User: How does this 78-residue minibinder sit on its target, a DUF4157 domain-containing protein from Chloroflexota?

Starting design: MSSEEFKDILKRLKILVELFTILAFLLNAQSLKLQEVIEYIEKGDEKQIMKKIYQTMETTDLIDEVLDKIEEQIKKIQ

Target: MRDLRTWQAESLANLLAGGPVCQHAARYIIRNSVEIGFARQSTAARWTLGGKIELSSAFYSLETDPASPASLGSIVHEATHLEQGAALALTVAGEVGGWRVEYEARRELGRPIGDPHWGAVYTTPEIPTRGDLRQARREMLRITSYRYLIWLLPLQPNLVTRGVEAVQTILWRKSRA

This is the structural model for those sequences.
Amino acid sequence: MRDLRTWQAESLANLLAGGPVCQHAARYIIRNSVEIGFARQSTAARWTLGGKIELSSAFYSLETDPASPASLGSIVHEATHLEQGAALALTVAGEVGGWRVEYEARRELGRPIGDPHWGAVYTTPEIPTRGDLRQARREMLRITSYRYLIWLLPLQPNLVTRGVEAVQTILWRKSRA
Amino acid sequence: MSSEEFKDILKRLKILVELFTILAFLLNAQSLKLQEVIEYIEKGDEKQIMKKIYQTMETTDLIDEVLDKIEEQIKKIQ
Repeated sequence: MRDLRTWQAESLANLLAGGPVCQHAARYIIRNSVEIGFARQSTAARWTLGGKIELSSAFYSLETDPASPASLGSIVHEATHLEQGAALALTVAGEVGGWRVEYEARRELGRPIGDPHWGAVYTTPEIPTRGDLRQARREMLRITSYRYLIWLLPLQPNLVTRGVEAVQTILWRKSRA
Repeated sequence: MSSEEFKDILKRLKILVELFTILAFLLNAQSLKLQEVIEYIEKGDEKQIMKKIYQTMETTDLIDEVLDKIEEQIKKIQ
């Protein structure tokens, strides 16, 4: 049985062997000493204000193949949110970014996402209007329903999300002290 | 500080008080909707869950708009 540290190293090696999106995420994780772990939760993965990625123990474990496109795609998605920072990550626009990057990562790994609603999110313009973001949110809800809290997020960064990012900066530095 | 600068600051503060009052009302309304969403989840009533979620999104968008207006006023004071 691999321990967590070995499982992480193998997952990162598989991302480094992928295309540009996967490689970028792996380099970000390595450069920033991002911890990858497992926790019970309702979605496939999450990021924390302290700079961790947590894969859902309902879907993933140390028995999961570290080359699995599903877990690697989830890792790439959450690494994108850490790189965005909380101000953007806690918005519909930030989630569109995470979904777009995960969609591309899955293509690089040879297991493209075929869901038309996911494809619709992917085609959201790079500089979206508020209407574009509301449409993307609607598409996400068709896949994820209520357990993905997208329906509570602002469309774009605001005073509150920027305030949370200030807290994130403090917590991330303390977690590395 | 000039009399005109002070009057402008007071005007901005009065607008901010009104915006924070509206925000508090919307947050309370959102809290009540969240309580209903939780109840429907516990009942397993998917149709009502989704109906309430769409209603909650409307309030989310109003809160977003009010926060934008608050930020605009803060910028005018600086």

Model: It uses two helices, mostly the second. Binder L34, V37, I41, I49, I53 and M57 form a nonpolar face against target Y146, W151 and L152. Further along helix 2, D61, D64, D68 and E71 form salt bridges with target arginines. All structures and effects on binding here are computed, not measured.

User: How does the binder mutation I70E affect recognition of the target?

Model: Predicted recognition is essentially the same. Neither side chain holds a target contact from this helix 2 position, although neighbouring E71 now rests against target L159. The starting design remains the baseline.

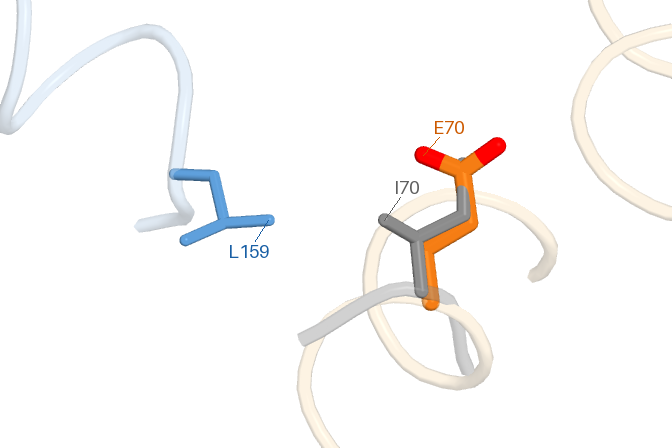
I70E near target L159, with the old side chain gray, the new one orange and the target blue. In every panel, a dashed line is a polar contact in that particular model; the description keeps to bonds found in a majority of the models.

User: Does D64Q hurt binding?

Model: No, it is predicted to help, and D64Q enters the baseline. On helix 2, glutamine trades the salt bridge to target R130 for packing against it, while keeping contact with target P154 and a hydrogen bond to the L155 backbone. A neutral amide may suit this loop better than a charge.

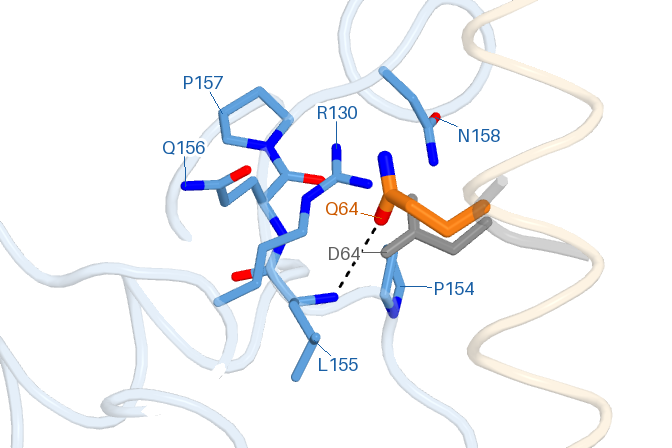
D64Q beside target R130 and loop residues P154 to N158.

User: True or false: with Q64E, the design no longer binds as well as the baseline.

Model: True, predicted binding is far weaker. Glutamate hydrogen-bonds to the backbone of target L155 and Q156, but leaves R130, and binder T60 loses its contacts with target W151 and L152. Since glutamate and glutamine are similar in size, the charge or the missing amide donor is probably responsible.

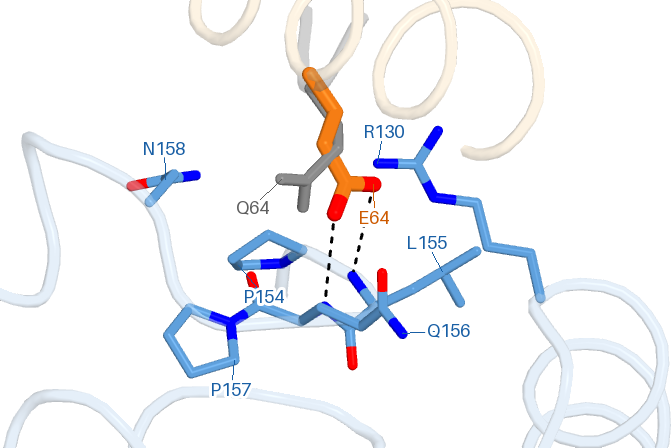
Q64E with target R130, L155 and Q156.

User: What does I53T/T56I/Q64W/E65Q do to recognition?

Model: Predicted recognition suffers greatly, and no reliable bound arrangement emerges. In the baseline, binder I53 and T56 lie against target W151, Q64 bonds to the target loop, and E65 grazes target R130. Lost nonpolar surface or a bulky tryptophan could matter, but their effects cannot be separated.

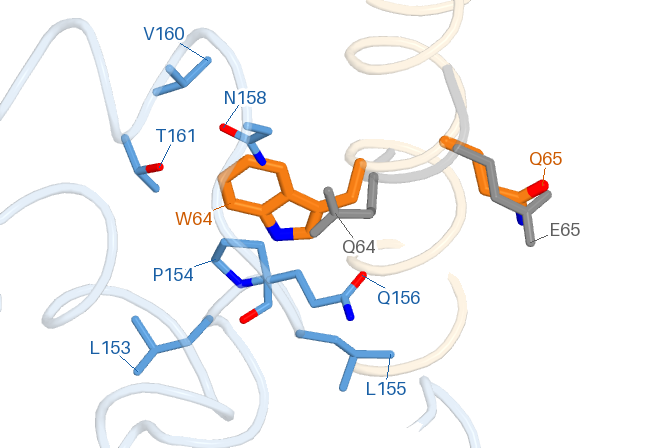
Q64W/E65Q overlaid on the baseline pose, near target P154, L155 and Q156.

User: Does I74L weaken binding?

Model: No, modelled binding is essentially unchanged. Near the end of helix 2, isoleucine makes no lasting target contact, and leucine only brushes target L159. The baseline keeps I74.

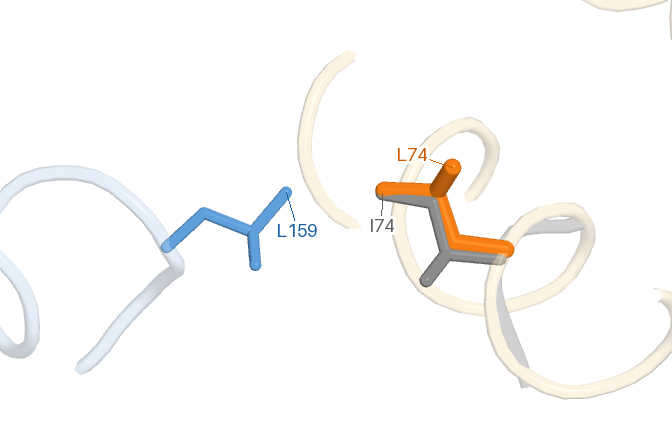
I74L beside target L159.

User: True or false: L34I/E46F/Q64R/L67M binds less well than the baseline.

Model: True, it is predicted to bind far less well, and its placement is uncertain. Baseline L34 covers target W151 and L152, E46 skims target S145 and Y146, and L67 meets target L159 and V160. Replacing Q64 with arginine near target R130 might cause repulsion, though any of the mutations could contribute.

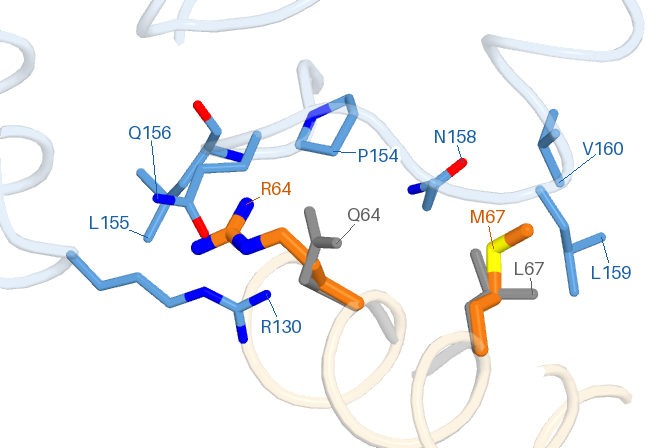
Q64R/L67M laid onto the baseline pose, with target R130, L155, L159 and V160.

User: Could you help me understand the effect of Q30E/E46Y/D61N/E71D?

Model: Computed recognition falls sharply, with no dependable pose to inspect. Binder Q30 and E46 touch the target only lightly in the baseline, whereas D61 and E71 pair with target R137 and R162. Neutralising one acid and shortening the other may weaken those salt bridges.

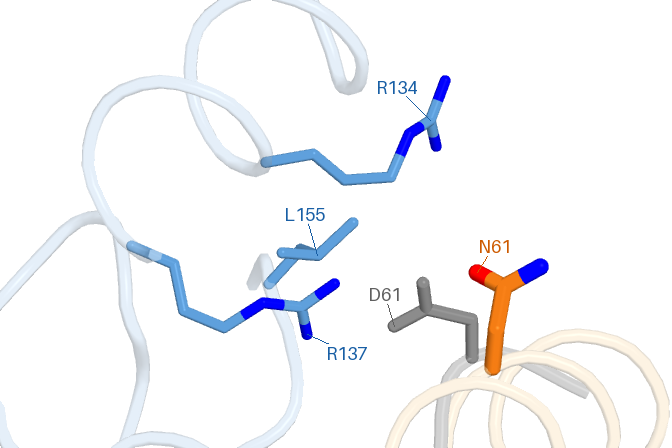
D61N superimposed on the baseline pose, near target R134, R137 and L155.

User: Does T60V hurt?

Model: No, predicted binding is about the same, so the baseline stands. Valine gives up threonine's hydrogen bond from helix 2 to the target W151 backbone but still meets L152, and binder D61 gains contact with target L155. That hydrogen bond appears dispensable.

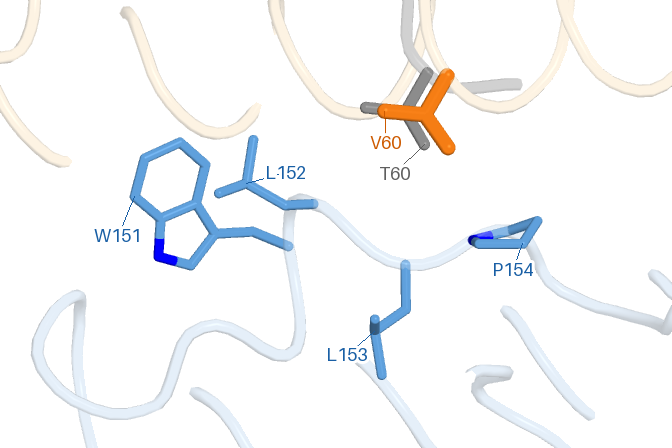
T60V alongside target W151 to P154.

User: True or false: L34Q/I41T/M50A/Y54F falls short of the baseline.

Model: True, by a large predicted margin. On helix 1, Q34 only grazes target W151 and L152, where leucine sits snugly. Binder T41 still meets target Y146, while positions 50 and 54 lose faint contacts. A polar residue facing a nonpolar patch is a plausible cause, though not an isolated one.

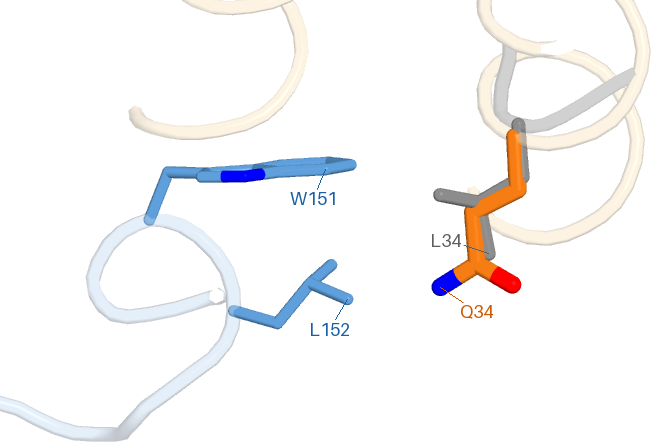
L34Q facing target W151 and L152.

User: How does recognition respond to M50P/M57L/D61E/E71Q?

Model: It is predicted to suffer badly, and the binder cannot be placed with confidence. Baseline M57 nestles among target R137, L141 and W151, while D61 and E71 supply salt bridges. All three change, and proline at the lightly engaged position 50 may distort helix 2.

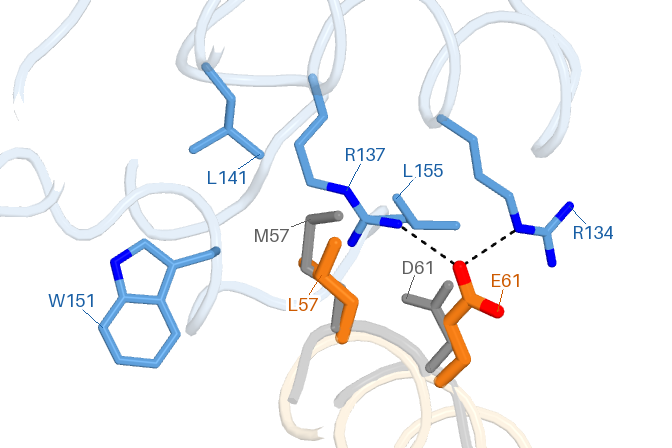
M57L/D61E with target R134, R137, L141 and W151.

User: Does I41L/M50F/L67M/E71D harm binding?

Model: Yes, predicted binding is weaker. Binder L41 and F50 lie against target Y146, M67 meets target N158 and V160 instead of L159 and V160, and D71 keeps the bridge to target R162. Binder T60 loses target L152, but these modest shifts identify no clear cause.

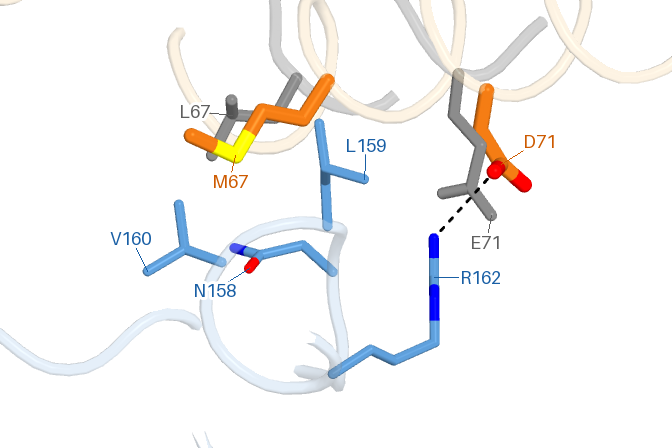
L67M/E71D near target N158, L159, V160 and R162.

User: True or false: L34D/Y54Q/E71A no longer matches the baseline.

Model: True, expected binding is much weaker. Binder D34 hardly reaches target W151 and L152, Q54 loses a faint contact with target R138, and A71 cannot bridge to target R162. Binder V37 gains target W151, but T60 loses its contacts. Placing a charge against the nonpolar patch and removing a salt bridge could both be costly.

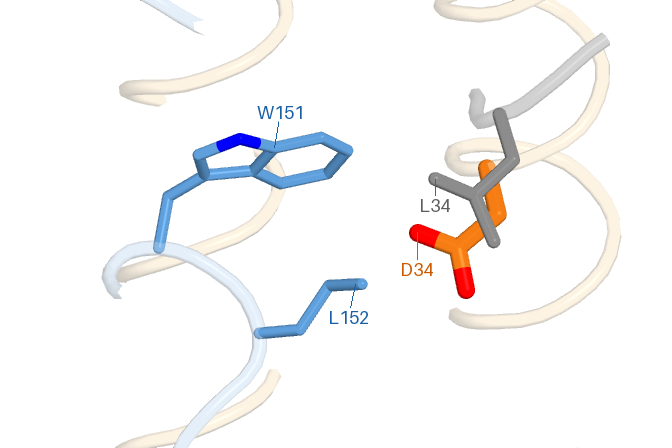
L34D opposite target W151 and L152.

User: What is the effect of E4P/T21K/I74L on recognition?

Model: Predicted recognition improves, and all three join D64Q in the baseline. Positions 4 and 21 on helix 1 have no persistent target contact before or after. Binder L74 brushes target L159 and E71 settles against it, while T60 loses target L152. The contacts do not explain the gain, and I74L alone makes little difference.

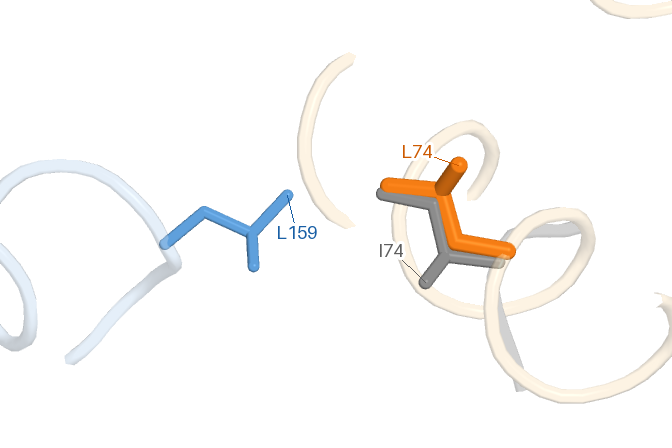
I74L next to target L159.

User: Does Q64L hurt binding?

Model: Yes, the predicted loss is large. Baseline Q64 hydrogen-bonds to the backbone of target L155 and Q156. Leucine touches target R130, L155 and N158 but cannot make those bonds, and binder T60 and E71 also lose contacts. Together with the acidic variants, this suggests the site prefers a polar but uncharged side chain.

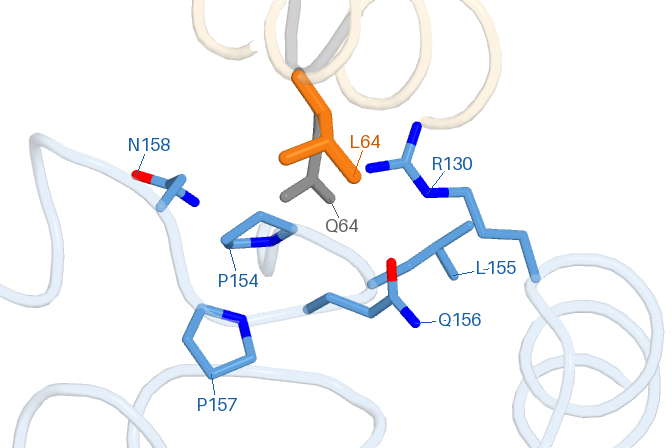
Q64L with target R130, L155, Q156 and N158.

User: True or false: I41Y binds less well than the baseline.

Model: False, it is predicted to bind about as well. Either side chain reaches target Y146 from helix 1, suggesting room for a ring. Binder E46 and T60 gain packing on target Y146 and L152 respectively, without clear benefit, so I41 stays.

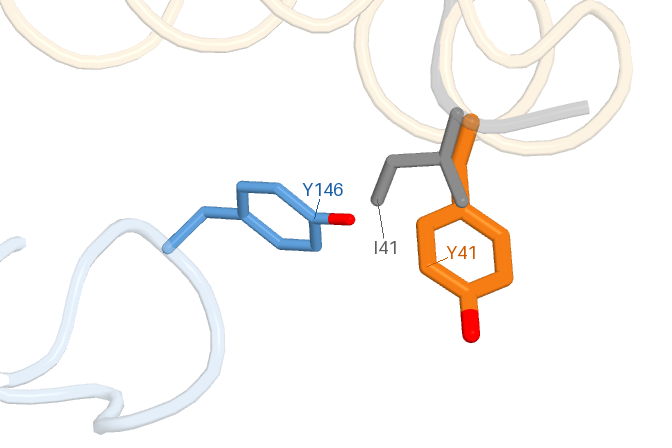
I41Y beside target Y146.

User: How does Q30R/L34I/Q35K/T60V change recognition?

Model: Modelled recognition improves, and all four are carried forward. Binder V60 exchanges a hydrogen bond to the target W151 backbone for packing on L152, while I34 keeps target L152 but leaves W151. Binder R30 and K35 make no stable target contact. Nonpolar cover around target L152 may help, but T60V alone is neutral in an earlier baseline, so no single mutation earns the credit.

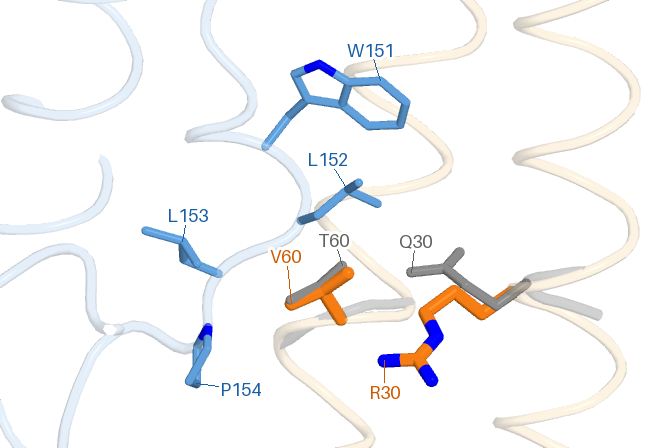
Q30R/T60V with target W151 to P154.

User: Does I41V/I49Q/I53V/L67V impair binding?

Model: Yes, computed binding weakens. Binder V41 and Q49 still reach target Y146, but V53 loses it and retains only target W151. Binder V67 keeps target N158 but loses V160. Although binder I34 regains target W151, the shorter side chains probably leave the interface less well filled.

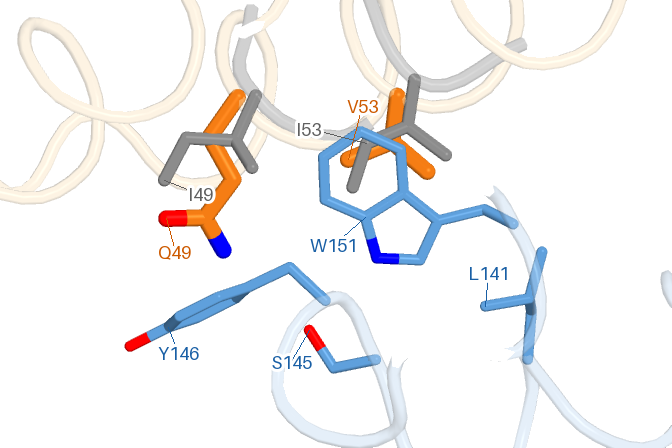
I49Q/I53V near target L141, S145, Y146 and W151.

User: Which design is best overall?

Model: The one carrying E4P/T21K/Q30R/L34I/Q35K/T60V/D64Q/I74L. It is predicted to bind far better than the start, with a confidently modelled interface.

Its sequence: MSSPEFKDILKRLKILVELFKILAFLLNARSLKIKEVIEYIEKGDEKQIMKKIYQTMETVDLIQEVLDKIEEQLKKIQ

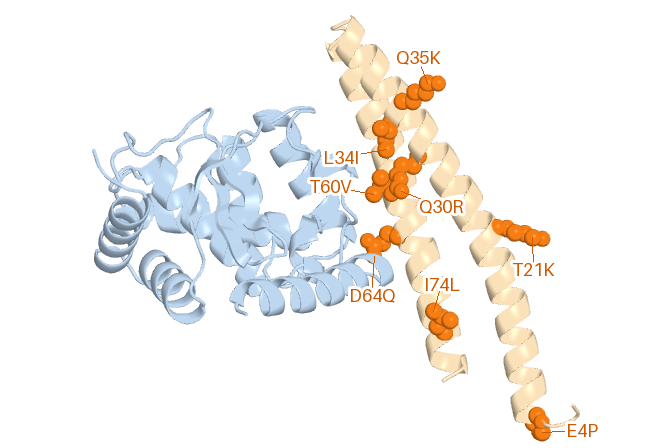
The final complex, with the target pale blue, the binder pale orange and side chains that differ from the start as orange spheres.

User: What does this target want from a binder?

Model: The predictions favor a nonpolar face over target Y146, W151 and L152. Binder I41, I49 and I53 cover the tyrosine, V37, I53, T56 and M57 the tryptophan, and I34 and V60 the leucine. Position 41 also accepts tyrosine, and position 60 threonine.

The clearest preference is glutamine at binder position 64, where a neutral amide bonds to the target loop's backbone. Aspartate fares worse there, and glutamate and leucine far worse. Around it, the favored design pairs acids with target arginines: D61 with R137, E65 and D68 with R130, and E71 with R162.

The predictions also argue against polar residues at binder position 34, smaller side chains at 53 and 67, and altering the acids at 61 and 71, though those warnings come from combined mutations and are less certain.